# Review of a minibinder against a PAS fold domain-containing protein

This site posed the problem of covering a long, largely hydrophobic helical surface while accommodating the arginines and acidic residues along it. The target was a PAS fold domain-containing protein from an Acidobacteriota bacterium, and the binder was a 69-residue minibinder that lay against it with two helices. All structures and binding effects described here were predicted by computation, and none was measured.

Target sequence: MSSVERWRVWVQRCADVRALASTLGDGGRPADAQLRVLRDKLPSLLDTLVEEVRSFEHRIDLLQKMLDEQIVRRDDLLRTVPVACVLTDAQGQITNANREATLLLNRSVRSLVTRPLERYVLDRTDIERATARLEDLTGRLHLKVVVKPREKPPVPASVTIQRVADGPTPVWRWFFLPQRAVHSTLE

Starting binder: SLSPAERRERVRLLRRFIDNLRHIRDALRAAAGNRDAAELLARLEPLLERFERHYRIIAPMVDPDAPAN

Here is the predicted structure of the unmutated complex.
């Protein structure tokens, strides 16, 4: 059974348990009988899911490690990552970009390489401040920017930056995660 | 390995799954005076929080049209 098929089964099982749980307050009467059925069914669903949560967490950690430690080794690795990724030198000049980054910016890799990354954001001071911190960076740096693609509307994005040790010349990896419009938190 | 379309579907299924768990949590909270409901909540709420955290990480990476929460 594929991962997607397992998730379809789990969603349906959870929907069945949700329907049962929806009757707890019905008629204002005590829900002891319905709680006993939930006590029997919900724990087995949750036990099944603990392994999937752990496996999911492990796959995310592994993917992040692969991106942190090996992304510079091979262009194929960059191409398989579903996140826009740009590599820069210490001065913020673009040295490489993956397909997702070319789609986000609406520009070819060739047109991006050797250009300063700040050119492609609305407020370049965001990139300038991050760039000033690159050589002393020991962990991850996070910021928010508005990306300015060629001939397309600006895109708000979260950015994560990490230094990648690769040979005698260090590079910095910038991940751009486009942000959707967020519902008001005052609903 | 999954196709991009299959990855987007899994994110949507994860969202529906989280929404279902949220409804179960809310129903159990309304009955939390009962010992069985309180015990089930103690098991459910930490797991739900872990799923929600992972959705926030993965959903924008895979499906930019997915709801943020």
């Amino acid at each position: 059974m594929s991962s997607v098929e397992r998730w379809r089964v789990w969603v349906q099982r959870c929907a069945d348990v949700r329907a049962l749980a929806s009757t707890l307050g019905d008629g204002g009467r005590p829900a002891d009988a319905q709680l006993r059925v939930l006590r029997d069914k919900l724990p087995s669903l949750l036990d099944t899911l603990v392994e999937e949560v752990r496996s999911f967490e492990h796959r995310i950690d592994l993917l992040q490690k692969m991106l942190d430690e090996q992304i510079v080794r091979r262009d194929d690795l960059l191409r398989t990552v579903p996140v826009a990724c740009v590599l820069t030198d210490a001065q913020g000049q673009i040295t490489n970009a993956n397909r997702e980054a070319t789609l986000l910016l609406n520009r070819s890799v060739r047109s991006l390489v050797t250009r300063p990354l700040e050119r492609y954001v609305l407020d370049r001071t965001d990139i300038e401040r991050a760039t000033a911190r690159l050589e002393d960076l020991t962990g991850r740096l996070h910021l928010k920017v508005v990306v300015k693609p060629r001939e397309k509307p600006p895109v708000p994005a979260s950015v994560t930056i990490q230094r990648v040790a690769d040979g005698p010349t260090p590079v910095w990896r910038w991940f751009f995660l486009p942000q959707r419009a967020v519902h008001s938190t005052l609903e | 390995s999954l196709s991009p379309a299959e990855r987007r579907e899994r994110v949507r299924l994860l969202r529906r799954f989280i929404d279902n768990l949220r409804h179960i949590r809310d129903a159990l909270r309304a009955a939390a005076g009962n010992r069985d409901a309180a015990e089930l909540l103690a098991r459910l709420e930490p797991l739900l929080e872990r799923f929600e955290r992972h959705y926030r990480i993965i959903a924008p990476m895979v499906d930019p049209d997915a709801p943020a929460n």

Each candidate carried substitutions in the binder and was compared with the baseline, the best design up to that point.

1. The first candidate changed leucine 28 to methionine, arginine 50 to tyrosine and proline 67 to threonine. Leu28 had grazed a cluster of target leucines, Arg50 had packed on target Val53 and paired with Glu57, and Pro67 had no stable contact. The candidate ranked far lower. It had no reliable pose, so the cause could not be traced.

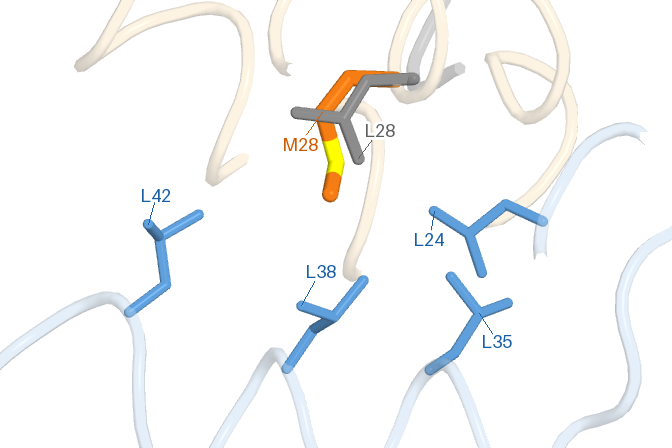
Leucine 28 to methionine near target Leu24, Leu35, Leu38 and Leu42, with the old side chain gray, the new one orange and the target blue. The close-ups each come from a single predicted structure, whose polar contacts are dashed; the discussion ignores those that don't recur across predictions.

2. Leucine 14 to tryptophan, phenylalanine 17 to valine and isoleucine 58 to glutamate came together. On the target, Leu14 had touched Trp7, Phe17 had touched Trp7, Val11, Cys14 and Leu49, and Ile58 had touched Phe56. The combination was predicted to stabilize the complex and became the baseline. Trp14 bridged target Trp7 and Phe56, Val17 sat against Trp7, Trp10 and Val11, and Glu58 added a salt bridge to Arg59. Redistributing bulk around the target's aromatic rings may have helped, though no substitution was isolated.

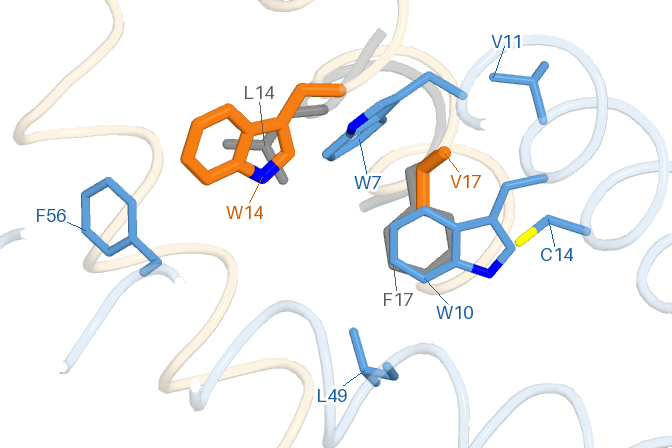
Phenylalanine 17 to valine and leucine 14 to tryptophan, with target Trp7, Trp10, Val11 and Phe56.

3. Asparagine 20 to leucine was paired with leucine 21 to lysine. Asn20 had hydrogen-bonded to target Arg18 and the Val11 backbone, while Leu21 had packed on target Cys14 and Leu49. By the model, this binder was much less likely to bind. No dependable pose emerged; placing a charge in a hydrophobic contact and losing the hydrogen bonds were both plausible costs.

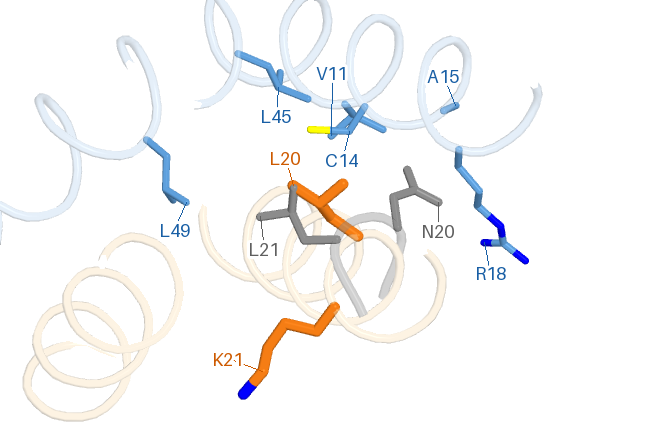
Asparagine 20 to leucine and leucine 21 to lysine, laid onto the earlier pose near target Val11, Cys14, Arg18 and Leu49.

4. Leucine 13 to alanine accompanied asparagine 20 to phenylalanine. Leu13 had rested on target Trp7, Arg8 and Val11, and Asn20 held the bonds just described. The rank hardly moved, and the baseline stayed. The pose shifted, bringing Ala13 to target Trp10 and Phe20 to Val17, Arg18 and Ala21. New packing may have offset the lost hydrogen bonds.

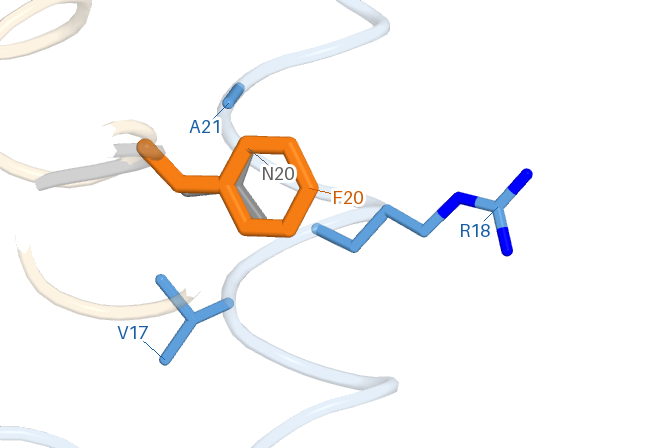
Asparagine 20 to phenylalanine by target Val17, Arg18 and Ala21, with the old binder laid onto the new pose.

5. Histidine 54 to valine was tested alone. The histidine had packed on target Phe56 and Glu57, hydrogen-bonding to the latter. This candidate ranked higher and was carried forward. Val54 kept both packing contacts and reached target Ile60, suggesting that nonpolar packing was worth more here than the hydrogen bond.

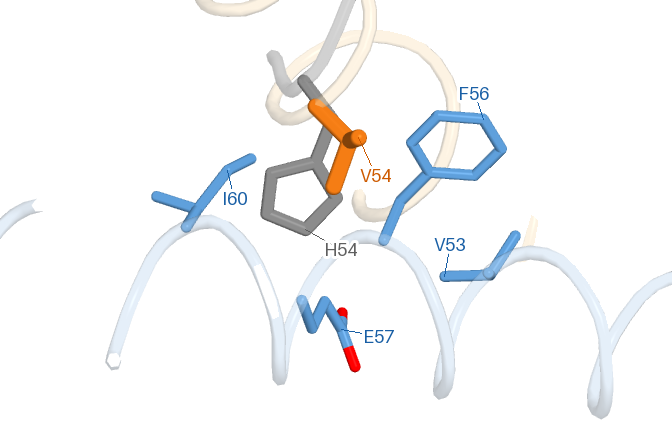
Histidine 54 to valine among target Val53, Phe56, Glu57 and Ile60.

6. Asparagine 20 to histidine altered the residue bonded to target Arg18 and the Val11 backbone. Predicted stability was essentially unchanged, and Asn20 was retained. Histidine kept the Arg18 bond and nearby packing but lost the backbone bond, which therefore seemed dispensable.

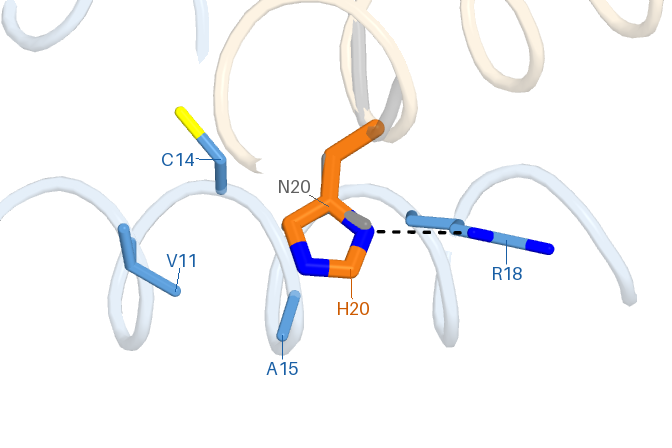
Asparagine 20 to histidine beside target Val11, Cys14, Ala15 and Arg18.

7. This candidate combined glutamate 9 to lysine, aspartate 36 to glutamate and arginine 50 to glutamate. The original residues had formed salt bridges with target Arg8, Arg39 and Glu57, respectively. The set was predicted to destabilize the complex. Glu36 preserved its bridge, but Lys9 and Glu50 now faced like charges, so repulsion was the likely cost.

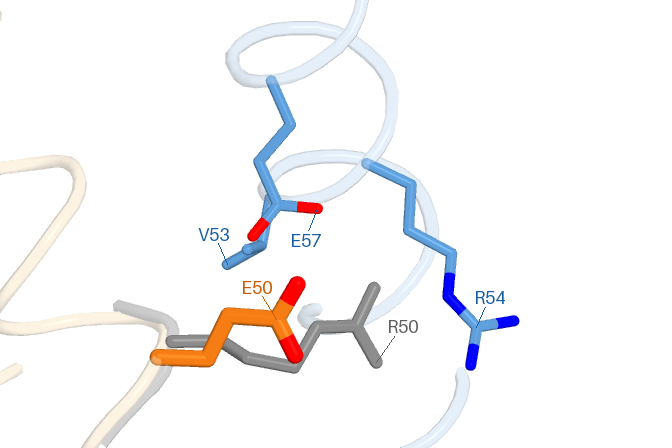
Arginine 50 to glutamate near target Val53, Arg54 and Glu57.

8. Isoleucine 24 to glycine was made with leucine 40 to alanine. Ile24 had covered target Val17, Arg18 and Ala21, and Leu40 had covered target Leu38, Arg39, Leu42 and Pro43. The pair ranked far below the baseline. Both small residues scarcely reached the target, probably leaving hydrophobic surface unfilled, and glycine may also have weakened the helix.

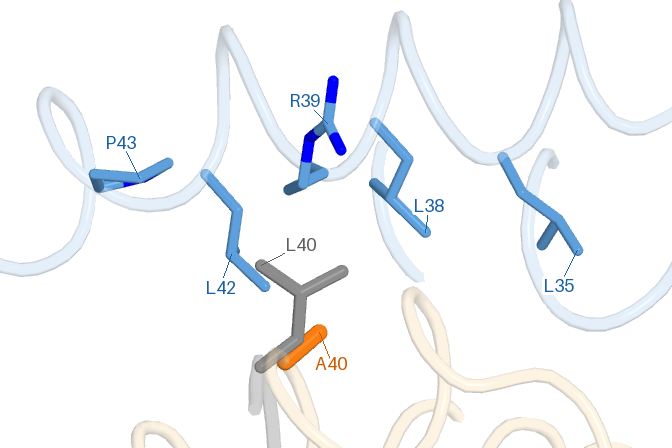
Leucine 40 to alanine opposite target Leu38, Arg39, Leu42 and Pro43.

9. Leucine 28 to tyrosine joined arginine 50 to glutamine. Leu28 had only brushed the target's leucine cluster, and Arg50 had paired with target Glu57. The model made binding much less likely. Tyr28 packed on target Leu24, Leu38 and Leu42, while binder Leu40 lost its contact with Leu38; Gln50 hydrogen-bonded to Glu57. Crowding or the lost salt bridge could have been responsible.

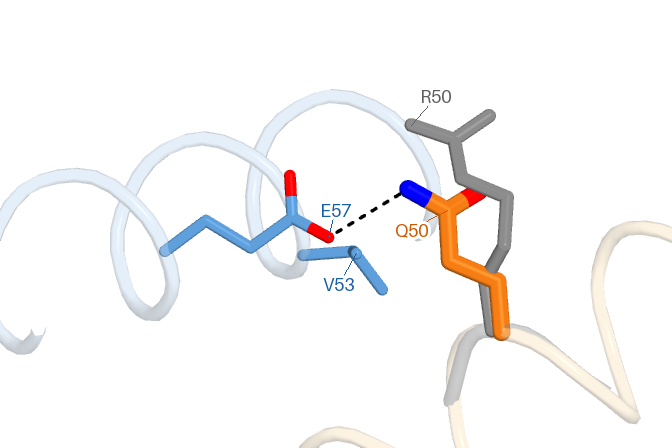
Arginine 50 to glutamine by target Val53 and Glu57, with the old binder laid onto the new pose.

10. Histidine 23 to glutamine replaced a residue that packed against and hydrogen-bonded to target Arg18. The candidate ranked about level and was not adopted. Gln23 kept only the packing, implying that this bond contributed little.

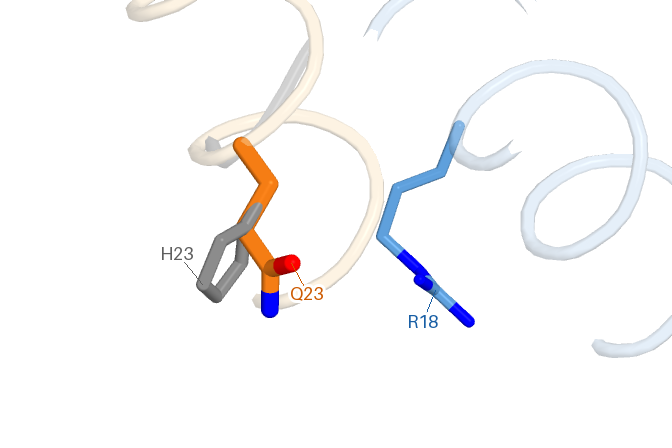
Histidine 23 to glutamine next to target Arg18.

11. Alanine 37 to leucine was combined with valine 54 to leucine. Ala37 had touched target Leu35, and Val54 had touched target Phe56, Glu57 and Ile60. Binding was about as likely as before, by the model, so the baseline held. Leu37 added target Leu24, and Leu54 traded Ile60 for Val53. Both sites apparently tolerated a larger aliphatic group.

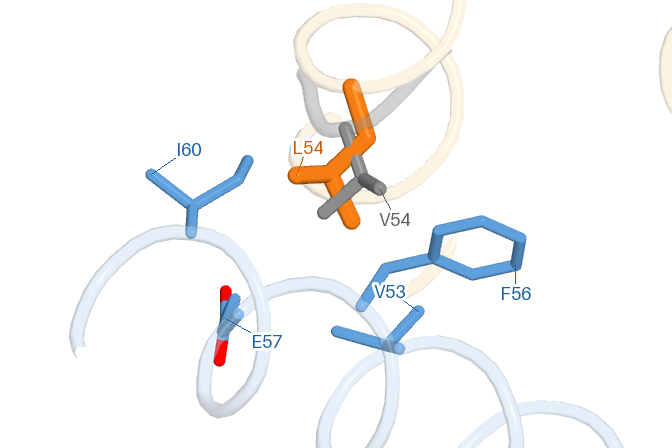
Valine 54 to leucine among target Val53, Phe56, Glu57 and Ile60.

12. Tryptophan 14 to valine came with glutamate 58 to isoleucine. Trp14 had spanned target Trp7 and Phe56, while Glu58 by now only packed on Phe56. These substitutions were predicted to stabilize the complex and formed the new baseline. Val14 still touched both rings, and the restored Ile58 packed on target Phe56 and Ile60. A large ring at 14 was evidently unnecessary, and isoleucine plausibly suited this nonpolar patch better than an unpaired charge.

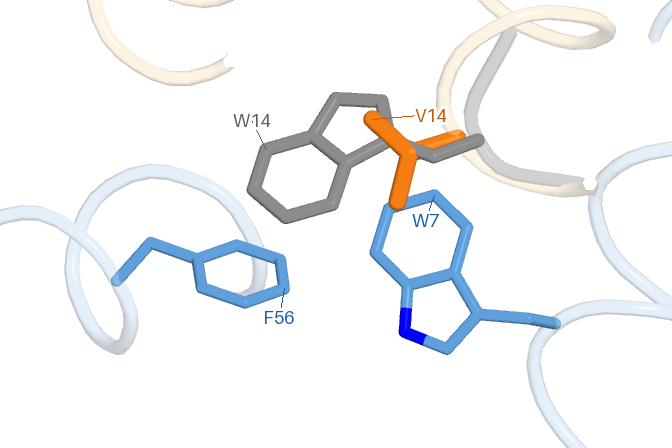
Tryptophan 14 to valine beside target Trp7 and Phe56.

13. Phenylalanine 51 to tyrosine was paired with arginine 53 to phenylalanine. Phe51 had packed on target Trp7, Leu49 and Val53, and Arg53 had formed a salt bridge with target Glu57. The rank was little changed, and neither was kept. Tyr51 added hydrogen bonds to the target backbone at Leu49 and Val53, while Phe53 reached target Phe175 and Leu177. These gains may merely have balanced the lost bridge.

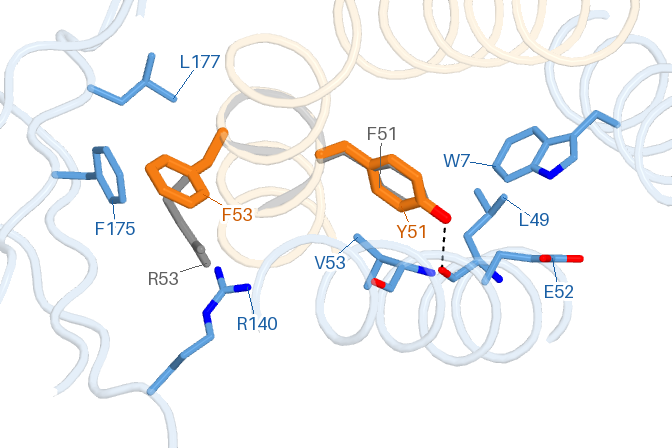
Phenylalanine 51 to tyrosine and arginine 53 to phenylalanine near target Leu49, Val53, Phe175 and Leu177, with the old binder laid onto the new pose.

14. Leucine 13 to isoleucine was tried with leucine 28 to tyrosine. Leu13 had lain on target Trp7, Arg8 and Val11, and Leu28 at the edge of the leucine cluster. A large destabilization of the complex was predicted. Ile13 moved to target Trp10 and Cys14, Tyr28 met Leu35, Leu38 and Leu42, and contacts with target Ser3 were lost. The bulky tyrosine may have displaced the first helix, though isoleucine could also have contributed.

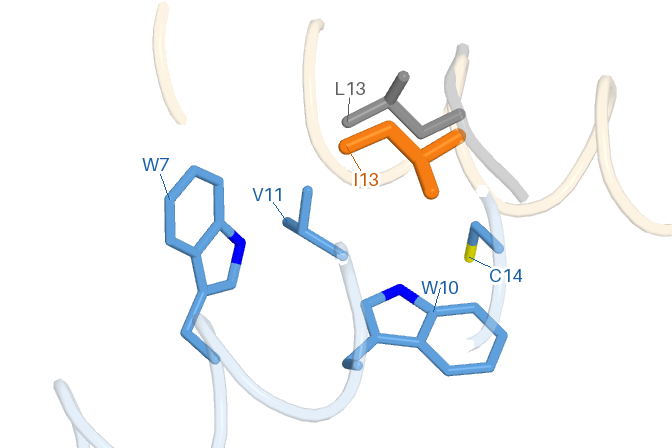
Leucine 13 to isoleucine near target Trp7, Trp10, Val11 and Cys14, with the old binder laid onto the new pose.

15. Isoleucine 24 to glutamate accompanied aspartate 36 to glutamate. Ile24 had packed on target Val17, Arg18 and Ala21, and Asp36 had paired with target Arg39. The candidate fell far lower in rank and yielded no trustworthy pose. Since Glu36 had kept its bridge in candidate 7, burying a charge at 24 was the likelier cause.

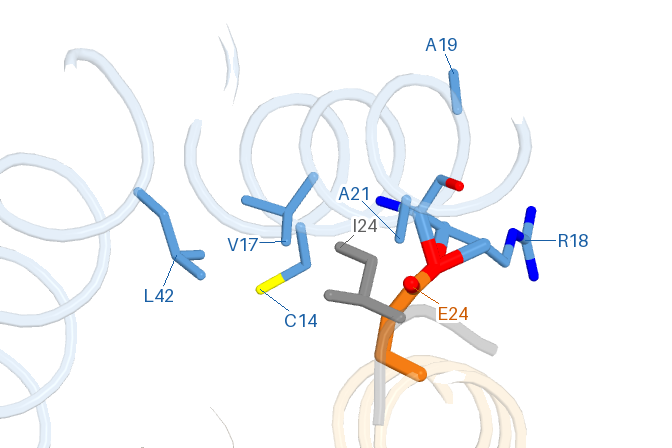
Isoleucine 24 to glutamate near target Val17, Arg18, Ala21 and Leu42.

16. Arginine 50 to phenylalanine and arginine 53 to lysine replaced residues that had both formed salt bridges with target Glu57. By the model, the result was far less likely to bind. Phe50 packed on target Val53 and Glu57, but Lys53 made no lasting contact. Leaving Glu57 without either partner probably mattered, as losing Arg53 had been tolerated in candidate 13.

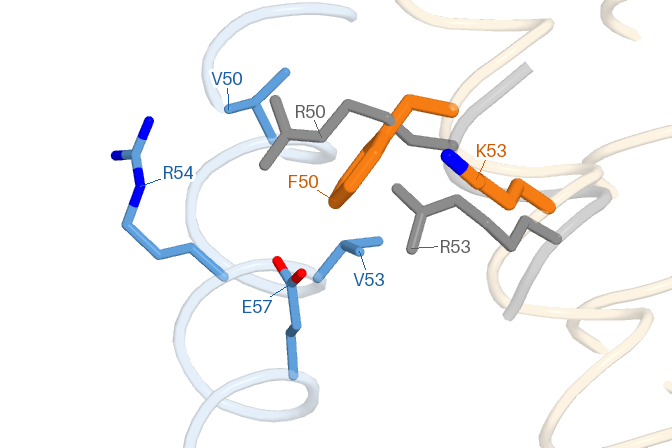
Arginine 50 to phenylalanine and arginine 53 to lysine by target Val50, Val53, Arg54 and Glu57.

17. Glutamate 6 to tryptophan was made with arginine 10 to asparagine. Glu6 had touched target Val4, while Arg10 had hydrogen-bonded to target Ser3 and packed on Trp7 and Phe56, close to Arg59. The pair ranked lower. Trp6 moved to Phe56, and Asn10 kept only the Ser3 bond. Arginine's packing on the rings may have outweighed its repulsion from Arg59.

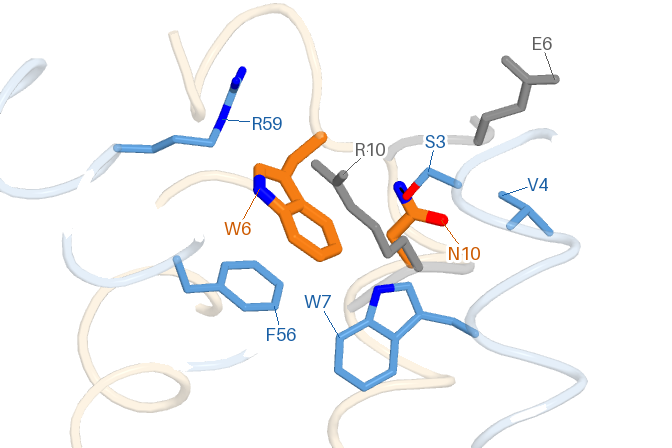
Arginine 10 to asparagine and glutamate 6 to tryptophan near target Ser3, Val4, Trp7, Phe56 and Arg59.

The best design was candidate 12, which ranked far higher than the start and had a confidently predicted interface. Its net substitutions were leucine 14, phenylalanine 17 and histidine 54, each to valine.

Final binder: SLSPAERRERVRLVRRVIDNLRHIRDALRAAAGNRDAAELLARLEPLLERFERVYRIIAPMVDPDAPAN

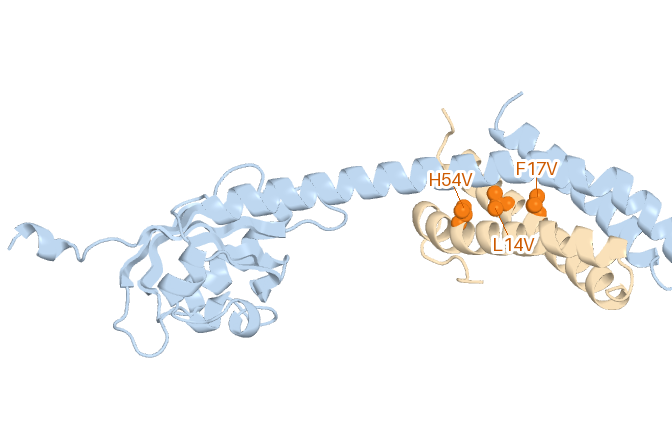
The final complex, with the target pale blue, the binder pale orange and side chains that differ from the start as orange spheres.

The predictions favored compact aliphatic residues at binder positions 14, 17, 54 and 58, facing the target's Trp7, Trp10, Phe56 and Ile60; only the gain at 54 was isolated. They also favored keeping binder Leu21, Ile24 and Leu40 on the nonpolar surface around target Leu49, Ala21 and Leu42, with Arg10 and an aromatic residue at 51 against target Trp7. Among charges, they favored binder Arg50 opposite target Glu57 and acidic residues facing target Arg8 and Arg39. Binder positions 20 and 23 tolerated some variation. The changes to avoid, all inferred from combined substitutions, were charges at 21 or 24, very small residues at 24 and 40, larger residues at 28, and replacement of Arg50.